# Editing a minibinder against a DUF7660 protein

## The starting design

The starting design is a 78-residue minibinder modelled against a DUF7660 domain-containing protein from the Terrabacteria group, or possibly one domain of it. Every structure and binding effect described here is computed rather than measured.

Target sequence: MNRIALADFIDQLRDSMRQDPEGWENADLESFLEAMSAWTRDMDGYFMNRGEPVPDVPSWQLFAQMLLAAKIYE

Starting binder: RERYTLRDDEGINLAPLKRDENGRLRVQPLPDVAEPVRARIRELLKDPDFRVYVVRDGKKYRARIVEDGDDFIVEILQ

A model of the two together, with the target as the first chain:
Amino acid sequence: MNRIALADFIDQLRDSMRQDPEGWENADLESFLEAMSAWTRDMDGYFMNRGEPVPDVPSWQLFAQMLLAAKIYE
Amino acid sequence: RERYTLRDDEGINLAPLKRDENGRLRVQPLPDVAEPVRARIRELLKDPDFRVYVVRDGKKYRARIVEDGDDFIVEILQ
Repeated sequence: MNRIALADFIDQLRDSMRQDPEGWENADLESFLEAMSAWTRDMDGYFMNRGEPVPDVPSWQLFAQMLLAAKIYE
Repeated sequence: RERYTLRDDEGINLAPLKRDENGRLRVQPLPDVAEPVRARIRELLKDPDFRVYVVRDGKKYRARIVEDGDDFIVEILQ
């Protein structure tokens, strides 16, 4: 993933708020940011359950994963 | 907002937890890892010495896992 693909992903995420509002657990800015913070602390379990190493450096892909998780992490 | 994780003795995050409508903590993985998480928990439950904890705000509470169909309820031990 590169920065342009990340921007396109973010646009798709914005579109999903209009197209599938019921798919959003965290639809306001405050709850979205809170969920992103919490998932970032908890993501060790997510990657381990995928059989993947836990990332320890930032990447465009990881940021996309944080955004997608922030939508639904409760 | 209350957030809970289920962790083992080594602090490994096994799953996030969510309260159901009856106030019980349930294992609530993100959808794309739900089956791997369930399979891992089923294997761990075969070990009678396995220990789990509910973690909230850095505090650990000894807990037990109870199967409820395809789901898992997590009960904090007193």

The binder sits against a largely helical surface. Its R3, R7 and K18 form salt bridges with the target's acidic E34, D42, D44 and E74. Its loop from L30 to V33 lies across the target's Y46, R50, I72 and Y73, while its second strand and first helix meet the target's N49.

Each variant is made from, and compared with, the best design so far, called the template.

## R1→L and I12→F

What happens when two binder loop positions take leucine and phenylalanine?

The pair is predicted to be damaging. In the template, R1 hydrogen-bonds to the target's N26 and I12 rests against its M48. Leucine cannot make that side-chain bond, and phenylalanine needs more room, but the variant has no reliable placement to show whether either matters.

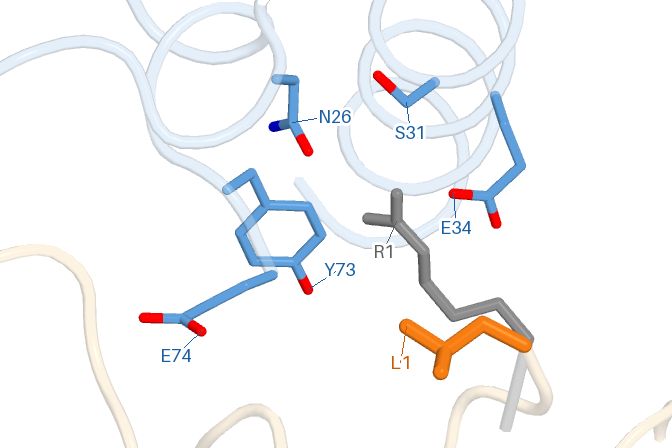
R1→L near the target's N26, E34 and E74, with the old side chain gray, the new one orange and target residues blue. Each close-up shows one of several predicted models, with close polar atoms joined by dashes; some don't hold up in repeat predictions, and the text doesn't count them.

## L14→I and P36→K

How does the binder fare with isoleucine in its second strand and lysine in its first helix?

These edits are predicted to be advantageous, and both enter the template. Position 14 keeps its backbone hydrogen bond to the target's N49. K36 brushes N49, as proline did, and now grazes the target's R50 too. Such small differences explain little, although isoleucine's general preference for strands may help.

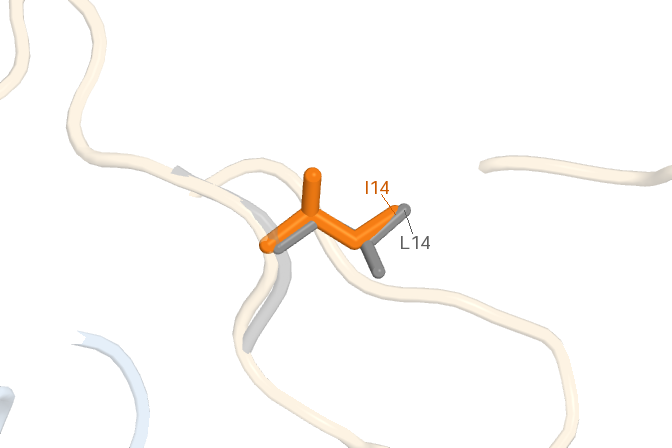
L14→I, with no target residue close enough to be drawn.

## P16→L and V37→N

What follows from replacing a strand proline and a helix valine?

The combination is predicted to be severely damaging, and the binder's position becomes uncertain. P16 ordinarily lies against the target's Y73, and V37 against its N49. Leucine lacks proline's rigid ring and asparagine is more polar than valine, so either could disturb a close fit.

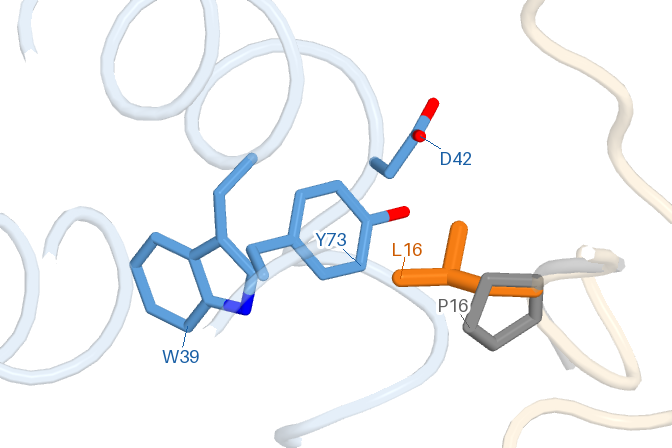
P16→L near the target's W39, D42 and Y73, with the variant laid onto the earlier design's pose.

## N13→I, Q28→V and I65→L

What is the effect of placing aliphatic residues in two loops and swapping a strand isoleucine for leucine?

Together they are predicted to be damaging, with no dependable bound arrangement. The template's N13 hydrogen-bonds to the backbone of the target's D42, and Q28 to its E74, while I65 makes no lasting contact. Losing the amides may matter, but the edits cannot be judged separately.

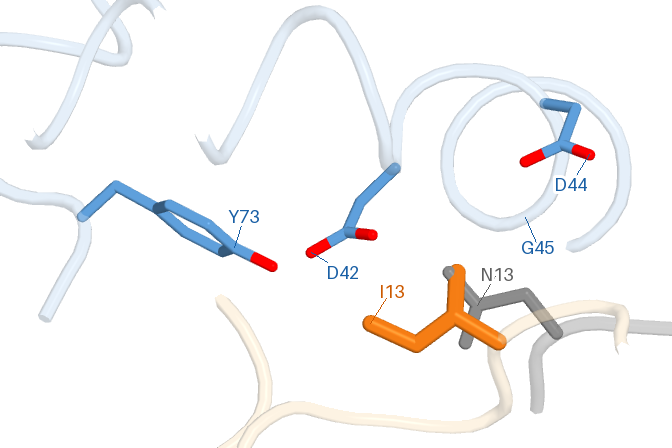
N13→I near the target's D42, D44, G45 and Y73.

## L17→M and Q28→I

How do methionine in the second strand and isoleucine at loop position 28 compare with the template?

They are predicted to be damaging. Binder position 17 only skims the target's E74 before and after. Position 28, however, trades its hydrogen bond to E74 for a faint touch, suggesting that a nonpolar side chain is a poor neighbour for this carboxylate.

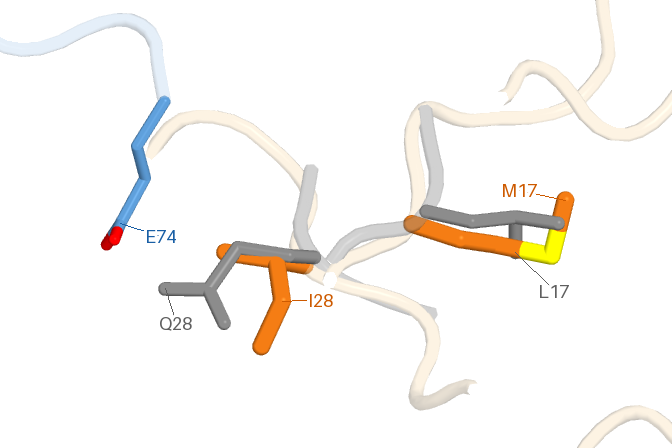
Q28→I and L17→M beside the target's E74.

## I14→L and Q28→V

What if position 14 returns to leucine while position 28 becomes valine?

This variant is predicted to be damaging. The backbone bond from binder position 14 to the target's N49 persists, but V28 loses steady contact with the target. That fits a preference for a polar residue near the target's E74, though the return to leucine may also contribute.

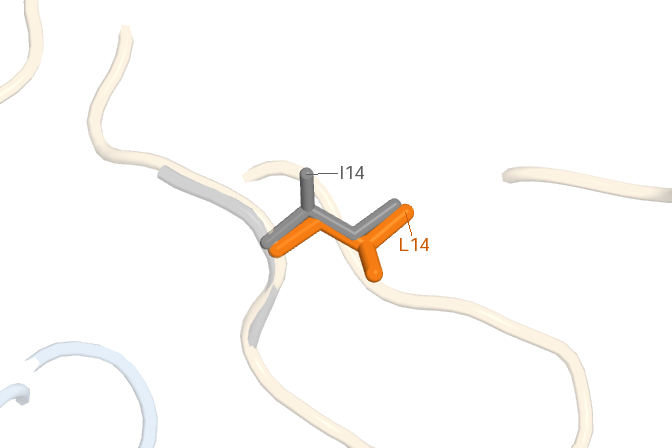
I14→L, with no target residue near enough to appear.

## R7→S and N13→H

What comes of serine in the first strand and histidine at loop position 13?

The edits are predicted to be damaging. S7 gives up arginine's salt bridge to the target's D44. H13 hydrogen-bonds to and leans on the target's D42, but loses asparagine's contact with G45.

Elsewhere, the binder's R3 gains a bond to the backbone of the target's E74, while its L30 and P31 part from the target's W39 and I72, respectively. The lost charge pair and looser loop are both plausible costs.

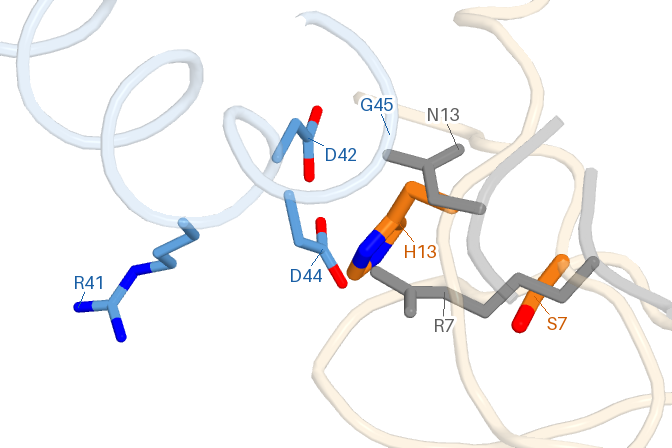
N13→H and R7→S near the target's R41, D42, D44 and G45.

## N13→L and V37→I

How does the design respond to leucine at loop position 13 and isoleucine at helix position 37?

This pairing is predicted to be highly damaging, and no trustworthy complex emerges. Leucine removes the binder amide near the target's D42, while isoleucine adds bulk where V37 meets the target's N49. Either could be responsible.

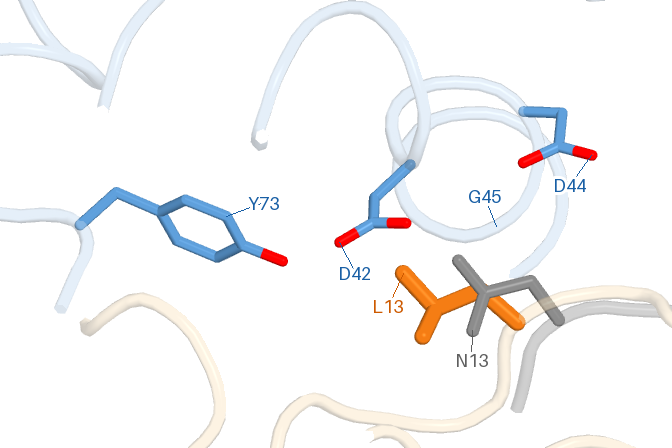
N13→L near the target's D42, D44, G45 and Y73.

## Q28→N

What does shortening the binder's amide side chain at loop position 28 do?

On its own, this edit is predicted to be advantageous, and it is carried forward. Glutamine's hydrogen bond to the target's E74 fades to a light touch, and the binder's R3 stops resting on the target's Y73. These contacts do not explain the gain, but they suggest that the bond itself is not essential. Asparagine stays polar and may suit the loop's shape better.

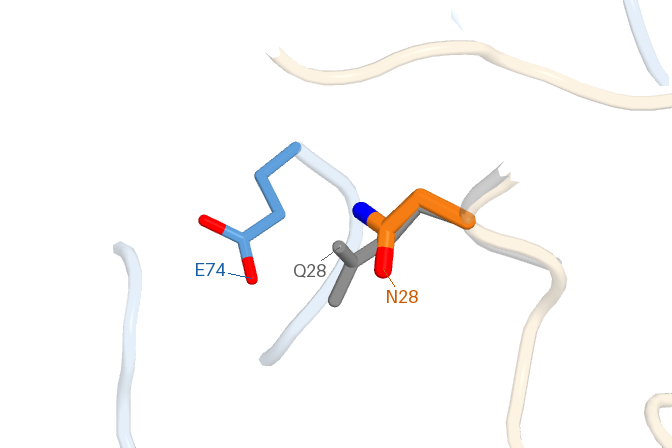
Q28→N beside the target's E74.

## R1→N and P16→L

What results from asparagine at the binder's N-terminus and leucine at strand position 16?

The two are predicted to be strongly damaging, leaving the binding mode unresolved. In the template, R1 engages the target's N26, Y73 and E74, and P16 sits against Y73. Both variants containing P16→L fare very poorly, which points to the proline without isolating it.

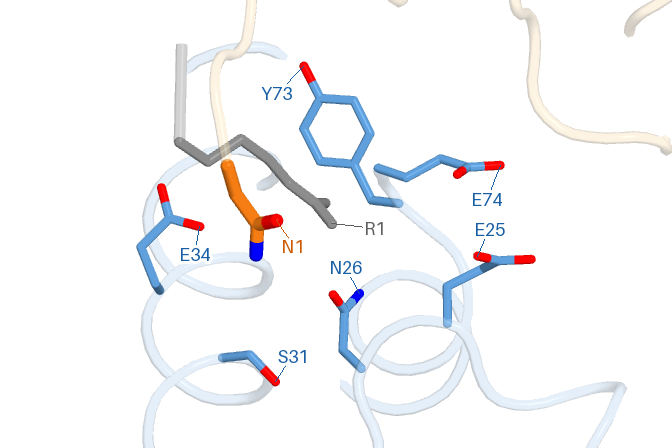
R1→N near the target's E25, N26, Y73 and E74.

## N13→L, K18→R and L30→F

How do leucine and phenylalanine in the loops combine with arginine in the second strand?

The trio is predicted to be advantageous and joins the template. R18 keeps lysine's salt bridge to the target's E74 and adds one to E25, as its broad guanidinium group allows. F30 meets the same target residues as leucine, W39, Y46, I72 and Y73, and may fill this aromatic patch better. L13 rests on the target's D42 in place of asparagine's hydrogen bond.

The binder's R3 also regains the target's Y73, and R1 shifts a backbone bond from Y73 to E25. No edit can take sole credit, but L13 is evidently acceptable here, which casts suspicion on V37→I in the earlier pairing.

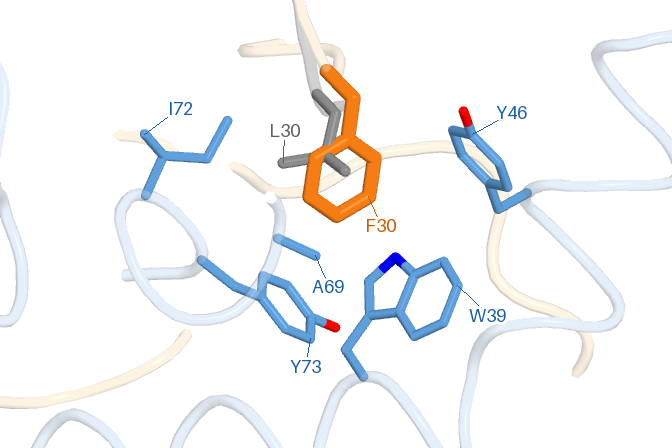
L30→F among the target's W39, Y46, A69, I72 and Y73.

## I12→M and K36→R

What changes with methionine at loop position 12 and arginine at helix position 36?

The variant is predicted to be damaging. M12 keeps isoleucine's contact with the target's M48 and adds G45. R36 lies along the target's R50 and bonds to its backbone, just as K36 does in the current template. The contacts offer no clear reason for the decline.

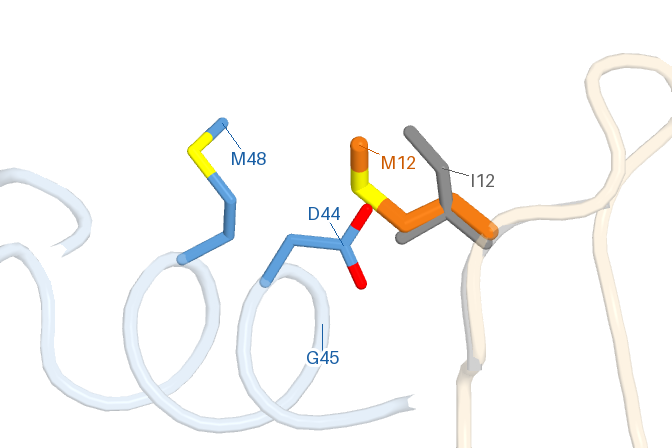
I12→M near the target's D44, G45 and M48.

## R40→K

Can lysine stand in for arginine in the binder's first helix?

This single edit is predicted to be damaging. K40 still hydrogen-bonds to the target's N49, while the binder's R1 loses contacts with the target's E25 and E74. Arginine may offer N49 better bonding geometry, though the contacts do not establish that.

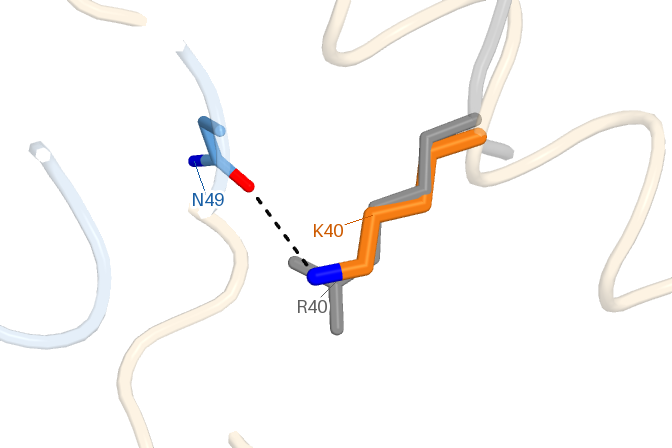
R40→K beside the target's N49.

## R1→F and E2→S

What happens when the binder's first two residues become uncharged?

The edits are predicted to be tolerated, with essentially no change, and the template stays as it is. F1 loses arginine's salt bridges to the target's E25 and E74, S2 loses a marginal touch on E74, and the binder's R18 sits less closely against E74. The terminal contacts therefore seem dispensable, although removing E2's negative charge near an acidic patch could offset their loss.

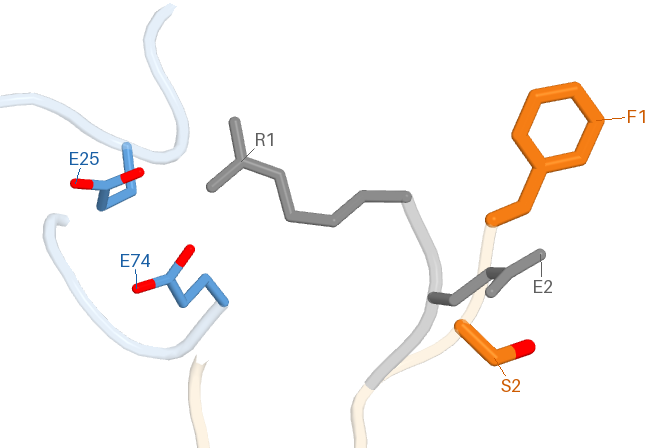
R1→F and E2→S near the target's E25 and E74.

## L13→H and D32→W

How does the interface take histidine and tryptophan in two binder loops?

They are predicted to be very damaging. H13 keeps contact with the target's D42, adds G45 and hydrogen-bonds to Y73. W32 retains a hydrogen bond to the target's Y46 but lies against L68 and I72, giving up aspartate's salt bridge to R50.

The binder's F30 gains the target's A69, but P31 loses I72, and R1 and R18 lose their bonds to E25. The new contacts apparently cannot make up for the missing charge pairs and altered fit.

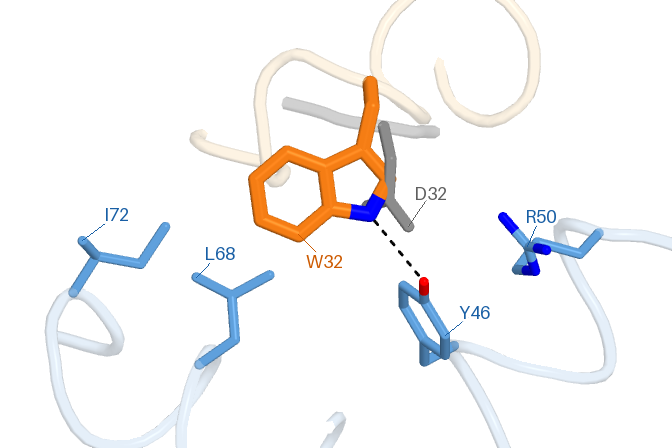
D32→W near the target's Y46, R50, L68 and I72.

## R1→Y and D32→E

What is the effect of a terminal tyrosine and a longer acid at loop position 32?

The pair is predicted to be severely damaging, and the binder has no well-defined placement. Tyrosine cannot form R1's salt bridges, but phenylalanine was tolerated there alongside S2. The likelier cause is glutamate, which may be too long to meet the target's Y46 and R50 as D32 does.

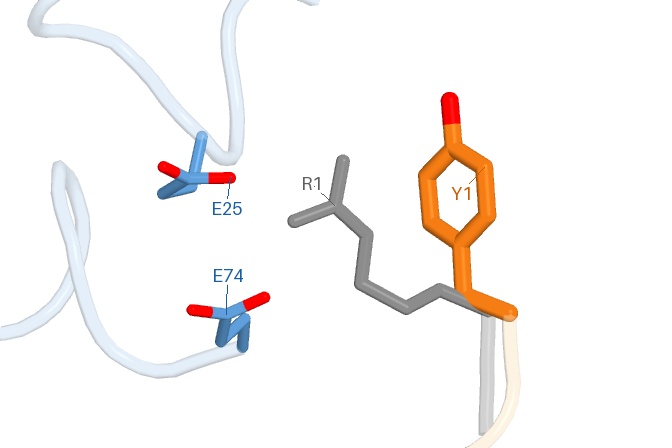
R1→Y near the target's E25 and E74, with the variant laid onto the earlier design's pose.

## V55→E and D57→N

What follows from adding an acid in the fourth strand and removing one from a nearby loop?

These edits are predicted to be advantageous and are kept. Neither binder position has a lasting target contact before or after, so the interface does not explain the gain. An effect on the binder's own fold is possible.

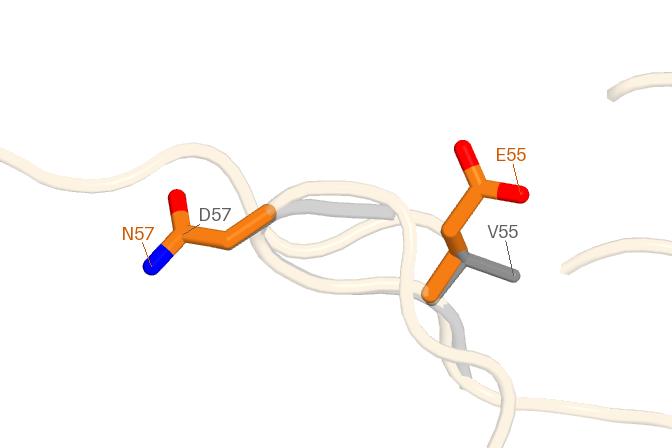
V55→E and D57→N, with no target residue close enough to be drawn.

## The final design

The best design carries N13→L, L14→I, K18→R, Q28→N, L30→F, P36→K, V55→E and D57→N. It is predicted to be far better than the start, with a confidently modelled interface in which the binder's N28 does hydrogen-bond to the target's E74.

Final binder: RERYTLRDDEGILIAPLRRDENGRLRVNPFPDVAEKVRARIRELLKDPDFRVYVERNGKKYRARIVEDGDDFIVEILQ

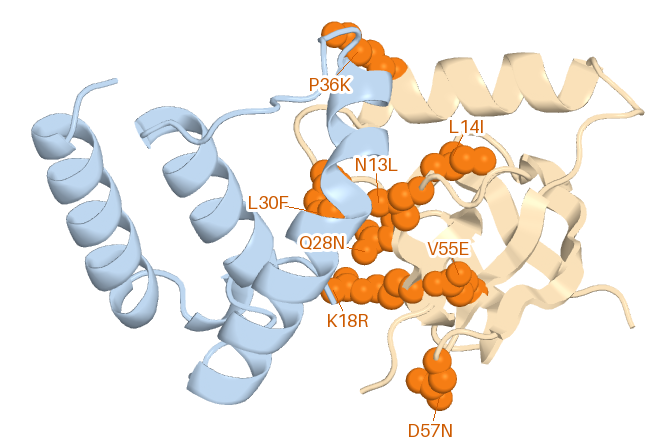
The whole final complex, with the target pale blue, the binder pale orange and side chains that differ from the start as orange spheres.

## What this target wants from a binder

The predictions favor a nonpolar patch framed by complementary charges. The binder's F30, P31 and P16 cover the target's W39, Y46, I72 and Y73, and its I12 covers M48. Arginines at binder positions 3, 7 and 18 meet the target's acidic E34, D42, E25 and E74. A short acid at binder position 32 pairs with the target's Y46 and R50, with V33 alongside.

Around the target's N49, the favored binder offers the backbone of I14, a compact valine at 37 and arginine at 40, with K36 reaching the backbone of the target's R50. Single edits support asparagine over glutamine at 28 and arginine over lysine at 40. The other preferences rest on combined edits or modelled contacts.

The predictions argue most strongly against replacing the binder's P16, D32 or V37, and also disfavor aliphatic residues at 28 and histidine at 13. The binder's N-terminal contacts appear less important, and extra contacts alone do not ensure better predicted binding.